Biochemist: The target is a non-canonical purine NTP pyrophosphatase (RdgB/HAM1 family) from Candidatus Lambdaproteobacteria: MKPKRLLLITGNRGKAAEFQSLLGGLELAHKRIDLIEIQSLDAQEIGLHKAKEALSQLNEQEKLRYDAVLTDDTSLRFLSLGGFPGALVKPCLDALGPAGLANLLIDKSKEAEALCLLSLGLVKTGEVLQFEGLVPGQIGPPQGDQGFGWDAIFYPQGQNLSYAQLSSDQKNQISHRTLAVKALQAWLG

The starting nanobody is: DVQLVESGGGLVQPGGSLRLSCAASGRTFRLLQMGWFRQAPGKEREFVVAIRYDGKTNDAVSLEGRFTISRDNAKNTVYLQINSLRPEDTAVYYCASANAYISSRYPRESDFQYWGQGTLVTVSS

Here is the predicted structure of the unmutated complex.
Amino acid sequence: MKPKRLLLITGNRGKAAEFQSLLGGLELAHKRIDLIEIQSLDAQEIGLHKAKEALSQLNEQEKLRYDAVLTDDTSLRFLSLGGFPGALVKPCLDALGPAGLANLLIDKSKEAEALCLLSLGLVKTGEVLQFEGLVPGQIGPPQGDQGFGWDAIFYPQGQNLSYAQLSSDQKNQISHRTLAVKALQAWLG
Amino acid sequence: DVQLVESGGGLVQPGGSLRLSCAASGRTFRLLQMGWFRQAPGKEREFVVAIRYDGKTNDAVSLEGRFTISRDNAKNTVYLQINSLRPEDTAVYYCASANAYISSRYPRESDFQYWGQGTLVTVSS
């Protein structure tokens, strides 16, 4: 009934290791599949499409081996920009860098949200369930050398430090990814 | 841990209306889907209606649109407006919460992790 053997769709070995640690008690493998991603600010729409595409690309052996696929979509939402960049944060980060991304908010409110959306595609039924972790915070000057991506400009609520100034252990206690995994674990039972 | 508390049940006459409320507390993450189930005497608990955090709804076709759900995310509260009440609507109404969006089918009882204790609605002439 509840899936026990999951296939994480990622080419990022660090992300795969992180999910393995957080989802102990489950069999978790990972595989890179170059999925077609629709263009949207809406992480739920992107994740639903990705999970269905990943299910459709499983071969017969994988359908027997795994109970579900798992995909991960990250958004950084700037509230004064109507949620932009949202799910488009990676190409924006690639084009602008962390400081350039932060400069989009010159003379605007710095309120932001970090969002992790996990999409779980069930092999037996084709059903997709989605789990979410959301951390409110502020965008500030790049600080710190830990983490990756836009971590240096995101200051989670309740902290005076950016994600990049937190240790791995400190970040993993409060991060949007950790919250999304907690929601998935609560559903798994 | 999430605690769900229903209110607003009671005795009503056929054709009347009733508004149930369910307040959630104790959460550590957003409650992505909330809904209502009901259990009539001697029957299995059945799905009534659910609403996602983004406002999208699912309702049981057999209820003919008489049940309207809404939510106030700032108050972590969901409401059920029941109109044109019939004696067969007599049941204990349970609020429930799921940690997932369920978009590809109607929600099932097993999709919900947290449950209220229920509020009784009695429809009698």

Where do they meet?

Structural biologist: Along the target's strand from E127 to E132, and at helical residues including Q44, A186 and W187. CDR3 supplies most of the nanobody's contacts. Numbering is sequential along each chain, not by an antibody scheme. Each effect reflects how a computer model rates the interface, so neither structures nor outcomes are measured.

Biochemist: What does Y101N do in the nanobody's CDR3?

Structural biologist: It is computed to be strongly unfavorable. Y101 lies against the target's Q44 and Q130, hydrogen-bonding to Q44 and pairing backbones with Q130. With asparagine, no reliable pose emerges, suggesting that the large ring anchors the loop.

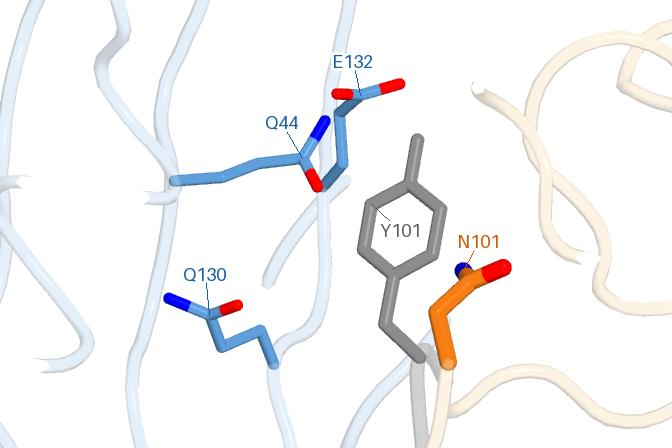
Y101N overlaid on the earlier pose near Q44, Q130 and E132, with old side chain gray, new orange and target residues blue. Throughout, dashed lines are the polar contacts of just the one model drawn; the text goes by what most predictions agree on, which may be fewer bonds.

Biochemist: And F29S, in CDR1?

Structural biologist: The predicted effect is positive, making this mutant the baseline. Neither residue touches the target consistently, so the benefit is probably indirect. In CDR3, S103 gains contact with the target's V128 and S104 with E127, while N99 leaves A183 and R105 loses its salt bridge to E127.

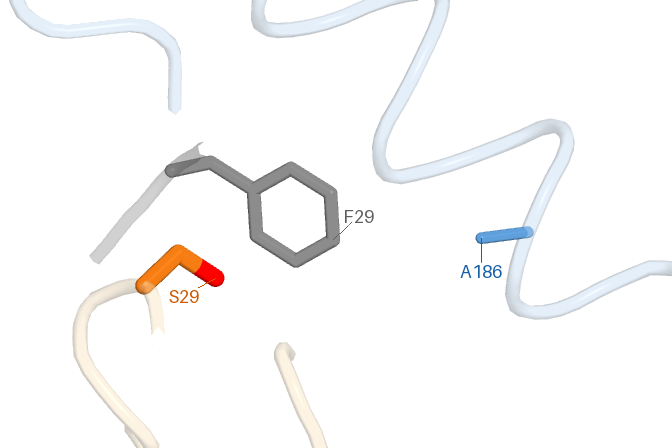
F29S with the target's A186.

Biochemist: What about A100T, in CDR3?

Structural biologist: That is computed to be strongly unfavorable. A100 rests on the target's L129 and F131, whereas threonine yields no dependable pose. A branched, polar side chain may not fit this hydrophobic spot.

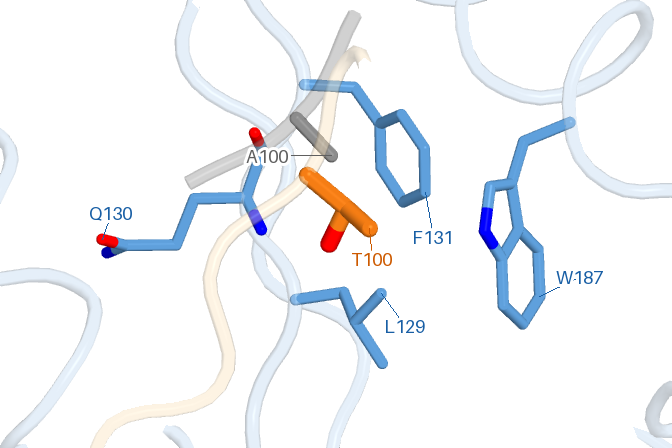
A100T overlaid on the earlier pose near the target's L129, Q130, F131 and W187.

Biochemist: And D111F, further along CDR3?

Structural biologist: It is computed to be favorable and joins the baseline. Aspartate puts a negative charge beside the target's E127 and against hydrophobic L129. Phenylalanine packs against L122, E127, L129 and W187, keeping the backbone hydrogen bond to W187. Removing repulsion and covering a hydrophobic patch probably both help.

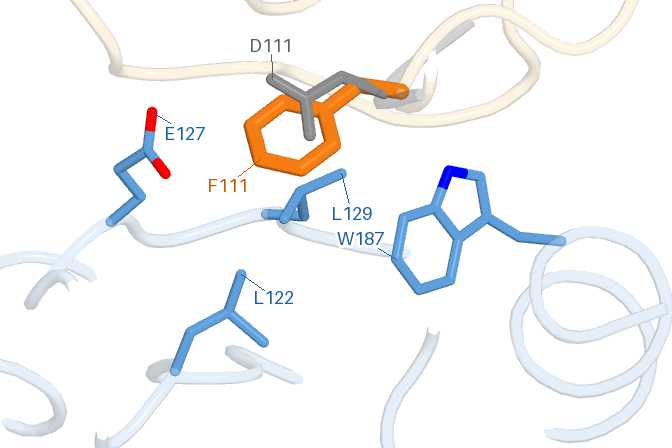
D111F with the target's L122, E127, L129 and W187.

Biochemist: How does Q113G fare, at the end of CDR3?

Structural biologist: Its predicted effect is negative. Glutamine lies against the target's W187 and hydrogen-bonds to the backbone of A186. Glycine, lacking a side chain, keeps neither contact.

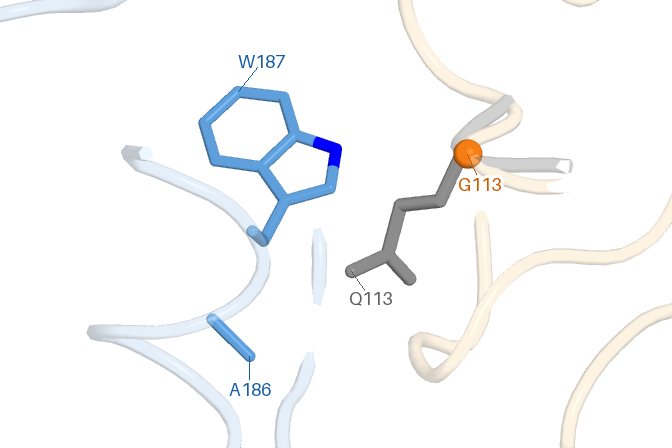
Q113G with the target's A186 and W187.

Biochemist: What about S104A with R108Y, both in CDR3?

Structural biologist: The pair is computed to be unfavorable. The target's E127 loses a hydrogen bond from S104 and a salt bridge from R108, and the tyrosine only grazes L122 and L129. The binder's F111 also loses much of its packing. Neither substitution can be blamed individually.

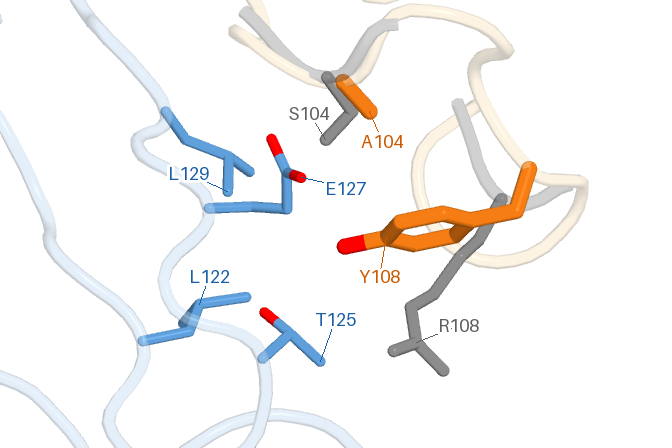
S104A and R108Y with the target's L122, T125, E127 and L129.

Biochemist: And R52N in CDR2 with S103D in CDR3?

Structural biologist: The predicted effect is positive, and both enter the baseline. D103 keeps serine's backbone pairing with the target's V128, packs against L48 and V128, and forms a salt bridge with K52. N52 gives up arginine's hydrogen bond to Q44, but the binder's D54 makes one instead. The new charge pair is a plausible reason, though neither substitution is tested alone.

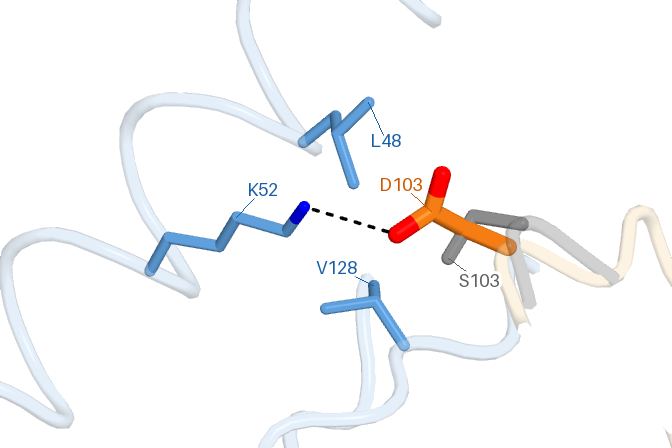
S103D with the target's L48, K52 and V128.

Biochemist: What happens with A100S and Y101S in CDR3?

Structural biologist: Together they are computed to be strongly unfavorable. A100's packing on the target's F131 disappears, as does Y101's on Q44, L117 and Q130. The pose shifts, both serines hydrogen-bond to V128, and the binder's R30, D54 and S104 lose contacts. Polar bonds apparently cannot replace the lost packing.

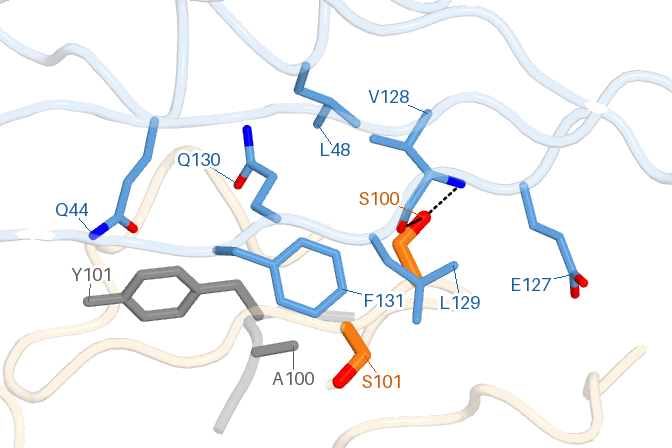
A100S and Y101S with the target's Q44, L48 and E127 through F131.

Biochemist: And F111R?

Structural biologist: The predicted effect is strongly negative. The nanobody adopts a different pose, with arginine at the target's Q44, away from phenylalanine's patch around L122, L129 and W187. That largely hydrophobic surface seems to suit neither this positive charge nor the original negative one.

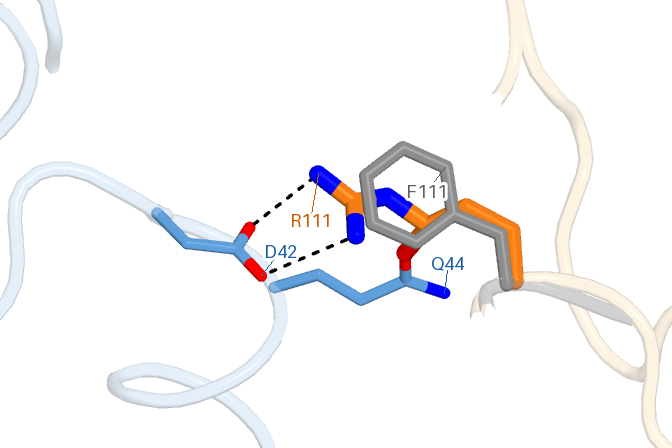
F111R near the target's D42 and Q44, with the old binder overlaid on the new pose.

Biochemist: What about its neighbor, S110E?

Structural biologist: It is computed to be neutral, so the baseline stands. Serine only brushes the target's K2 and W187. Glutamate does likewise, also skimming M1, without forming a salt bridge.

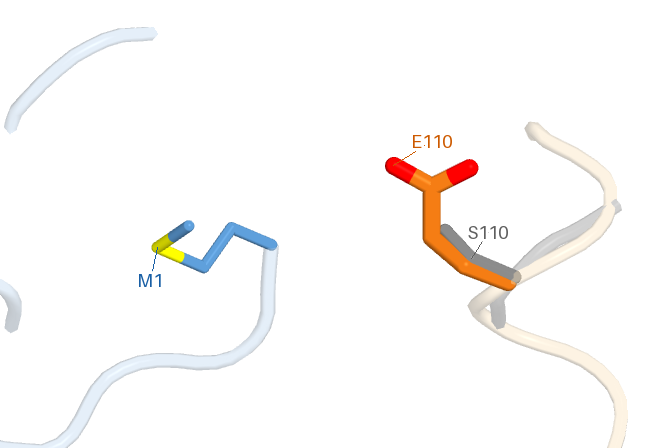
S110E with the target's M1.

Biochemist: And Y106E with Q113L, in CDR3?

Structural biologist: The predicted effect is negligible, and neither is kept. Position 106 hardly reaches the target's E127 with either residue. Leucine preserves glutamine's packing on W187 and adds A186. Other small gains accompany the loss of I102's contact with the target's L129.

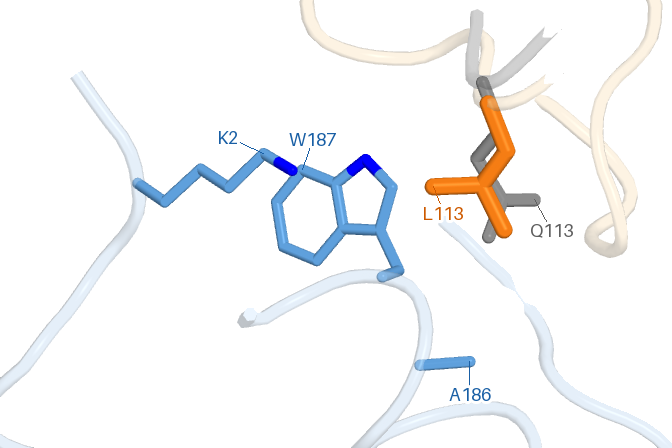
Q113L with the target's K2, A186 and W187.

Biochemist: What if Q113L comes with R30S, in CDR1?

Structural biologist: That mutant is computed to be neutral, leaving the baseline unchanged. Leucine again covers the target's W187, while serine gives up R30's salt bridge to E132. That bridge looks dispensable, at least alongside L113.

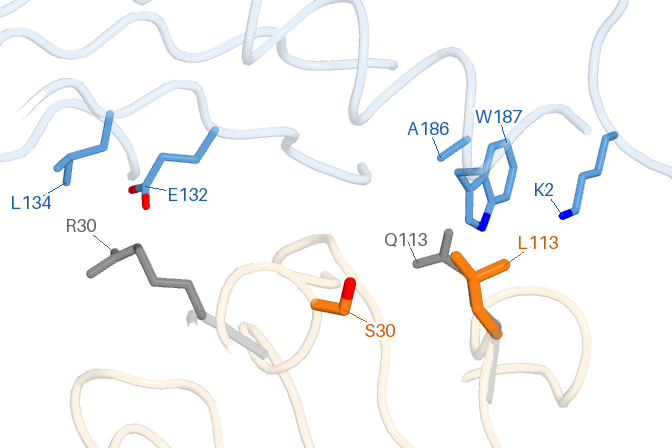
R30S and Q113L with the target's K2, E132, L134, A186 and W187.

Biochemist: And Q33T, also in CDR1?

Structural biologist: There is essentially no predicted effect, and it is not carried forward. Neither side chain makes lasting contact with the target.

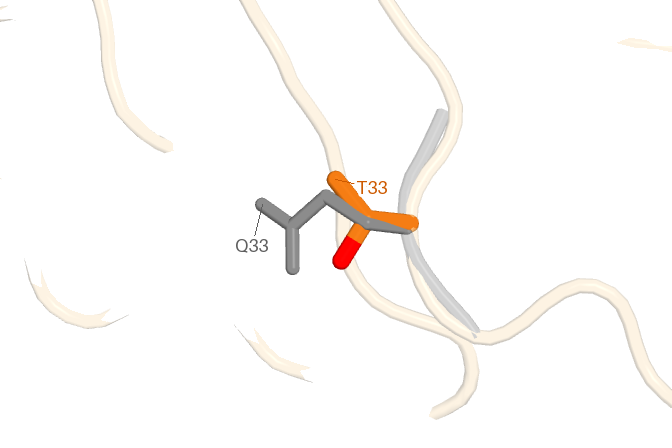
Q33T, with no target residue close enough to draw.

Biochemist: How about S104N with R108T?

Structural biologist: This combination is computed to be strongly unfavorable. Asparagine retains serine's hydrogen bond and packing with the target's E127, but threonine loses arginine's salt bridge. The binder's D54 also leaves Q44, and F111 leaves L122. These changes don't clearly explain so large a drop.

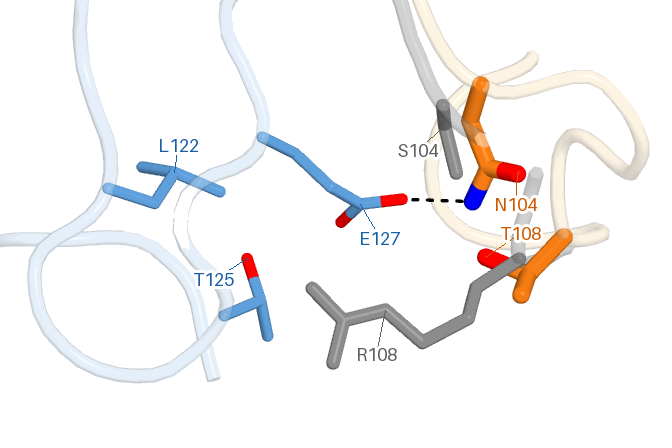
S104N and R108T with the target's L122, T125 and E127.

Biochemist: And L32V in CDR1 with F111L?

Structural biologist: Their predicted effect is negative. L32 only skims the target's Q130 and E132, and valine makes no regular contact. L111 keeps the backbone bond to W187 but loses the ring's packing on all four partners. That seems the likelier cause, though the substitutions aren't separated.

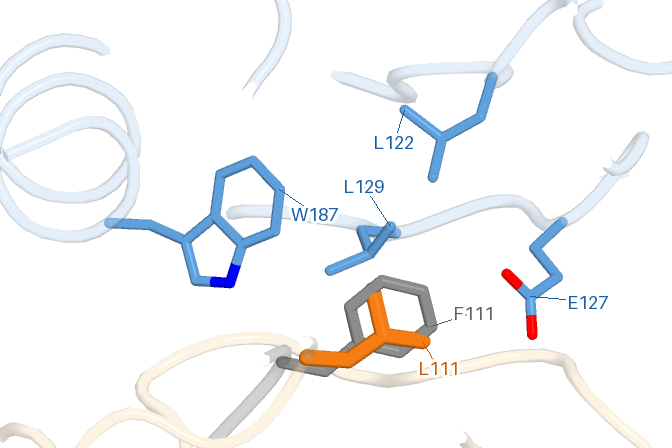
F111L with the target's L122, E127, L129 and W187.

Biochemist: What does Y101F do?

Structural biologist: It is computed to be neutral, so tyrosine stays. Phenylalanine keeps the packing on the target's Q44, L117 and Q130 and the backbone pairing with Q130. The ring appears to matter more than the hydroxyl.

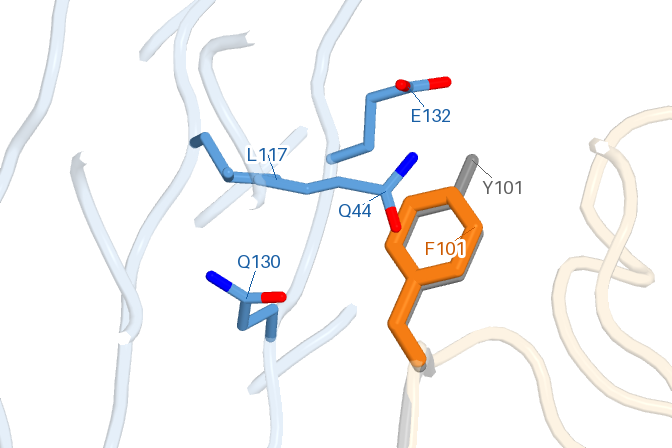
Y101F with the target's Q44, L117, Q130 and E132.

Biochemist: And R108N by itself?

Structural biologist: The predicted effect is about nil, and the baseline holds. Asparagine loses the salt bridge to the target's E127, so that loss alone probably doesn't explain the two double mutants at 104 and 108. Their trouble may lie in changing S104, or in tyrosine and threonine specifically.

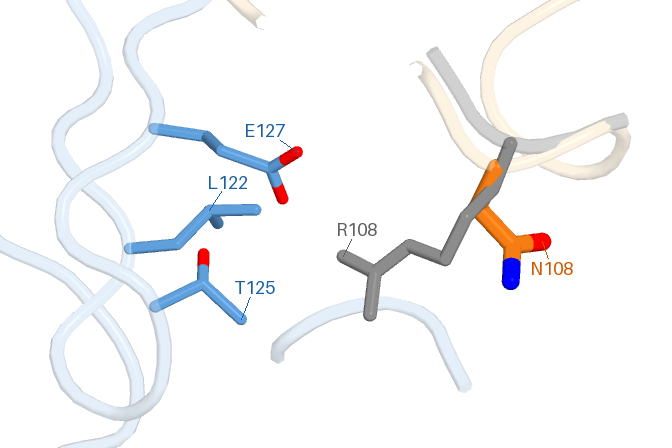
R108N with the target's L122, T125 and E127.

Biochemist: Which design is best overall?

Structural biologist: The one carrying F29S, R52N, S103D and D111F, computed to be far more favorable than the start, with a confidently predicted interface: DVQLVESGGGLVQPGGSLRLSCAASGRTSRLLQMGWFRQAPGKEREFVVAINYDGKTNDAVSLEGRFTISRDNAKNTVYLQINSLRPEDTAVYYCASANAYIDSRYPRESFFQYWGQGTLVTVSS

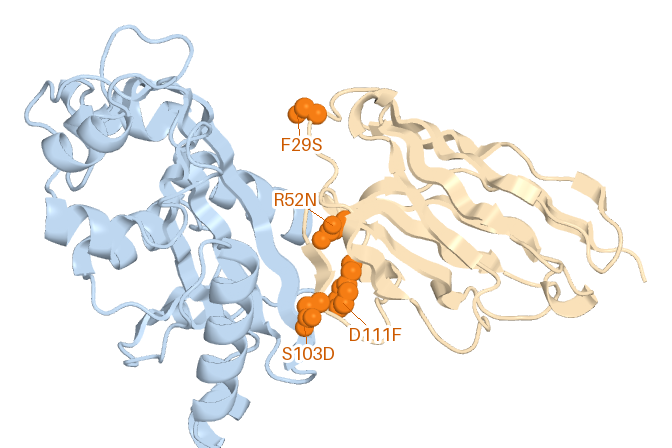
The final complex, target pale blue and binder pale orange, with side chains that differ from the start as orange spheres.

Biochemist: So what does this target want from a binder?

Structural biologist: The predictions favor a CDR3 that pairs backbones with the target's V128 and Q130 and packs on either side of that strand. They favor alanine at binder position 100 against F131, an aromatic ring at 101 against Q44, L117 and Q130, and phenylalanine at 111 over L122, L129 and W187. Position 113 does well with glutamine or leucine against W187. Aspartate at 103 facing K52, introduced with N52, looks useful, and serine at 104 beside E127 is the cautious choice.

The salt bridges from binder positions 30 and 108 appear less important, and 33, 106 and 110 tolerate the substitutions tried. The predictions argue against threonine at 100, small polar residues at 101, charge at 111, glycine at 113, and changing 104 and 108 together.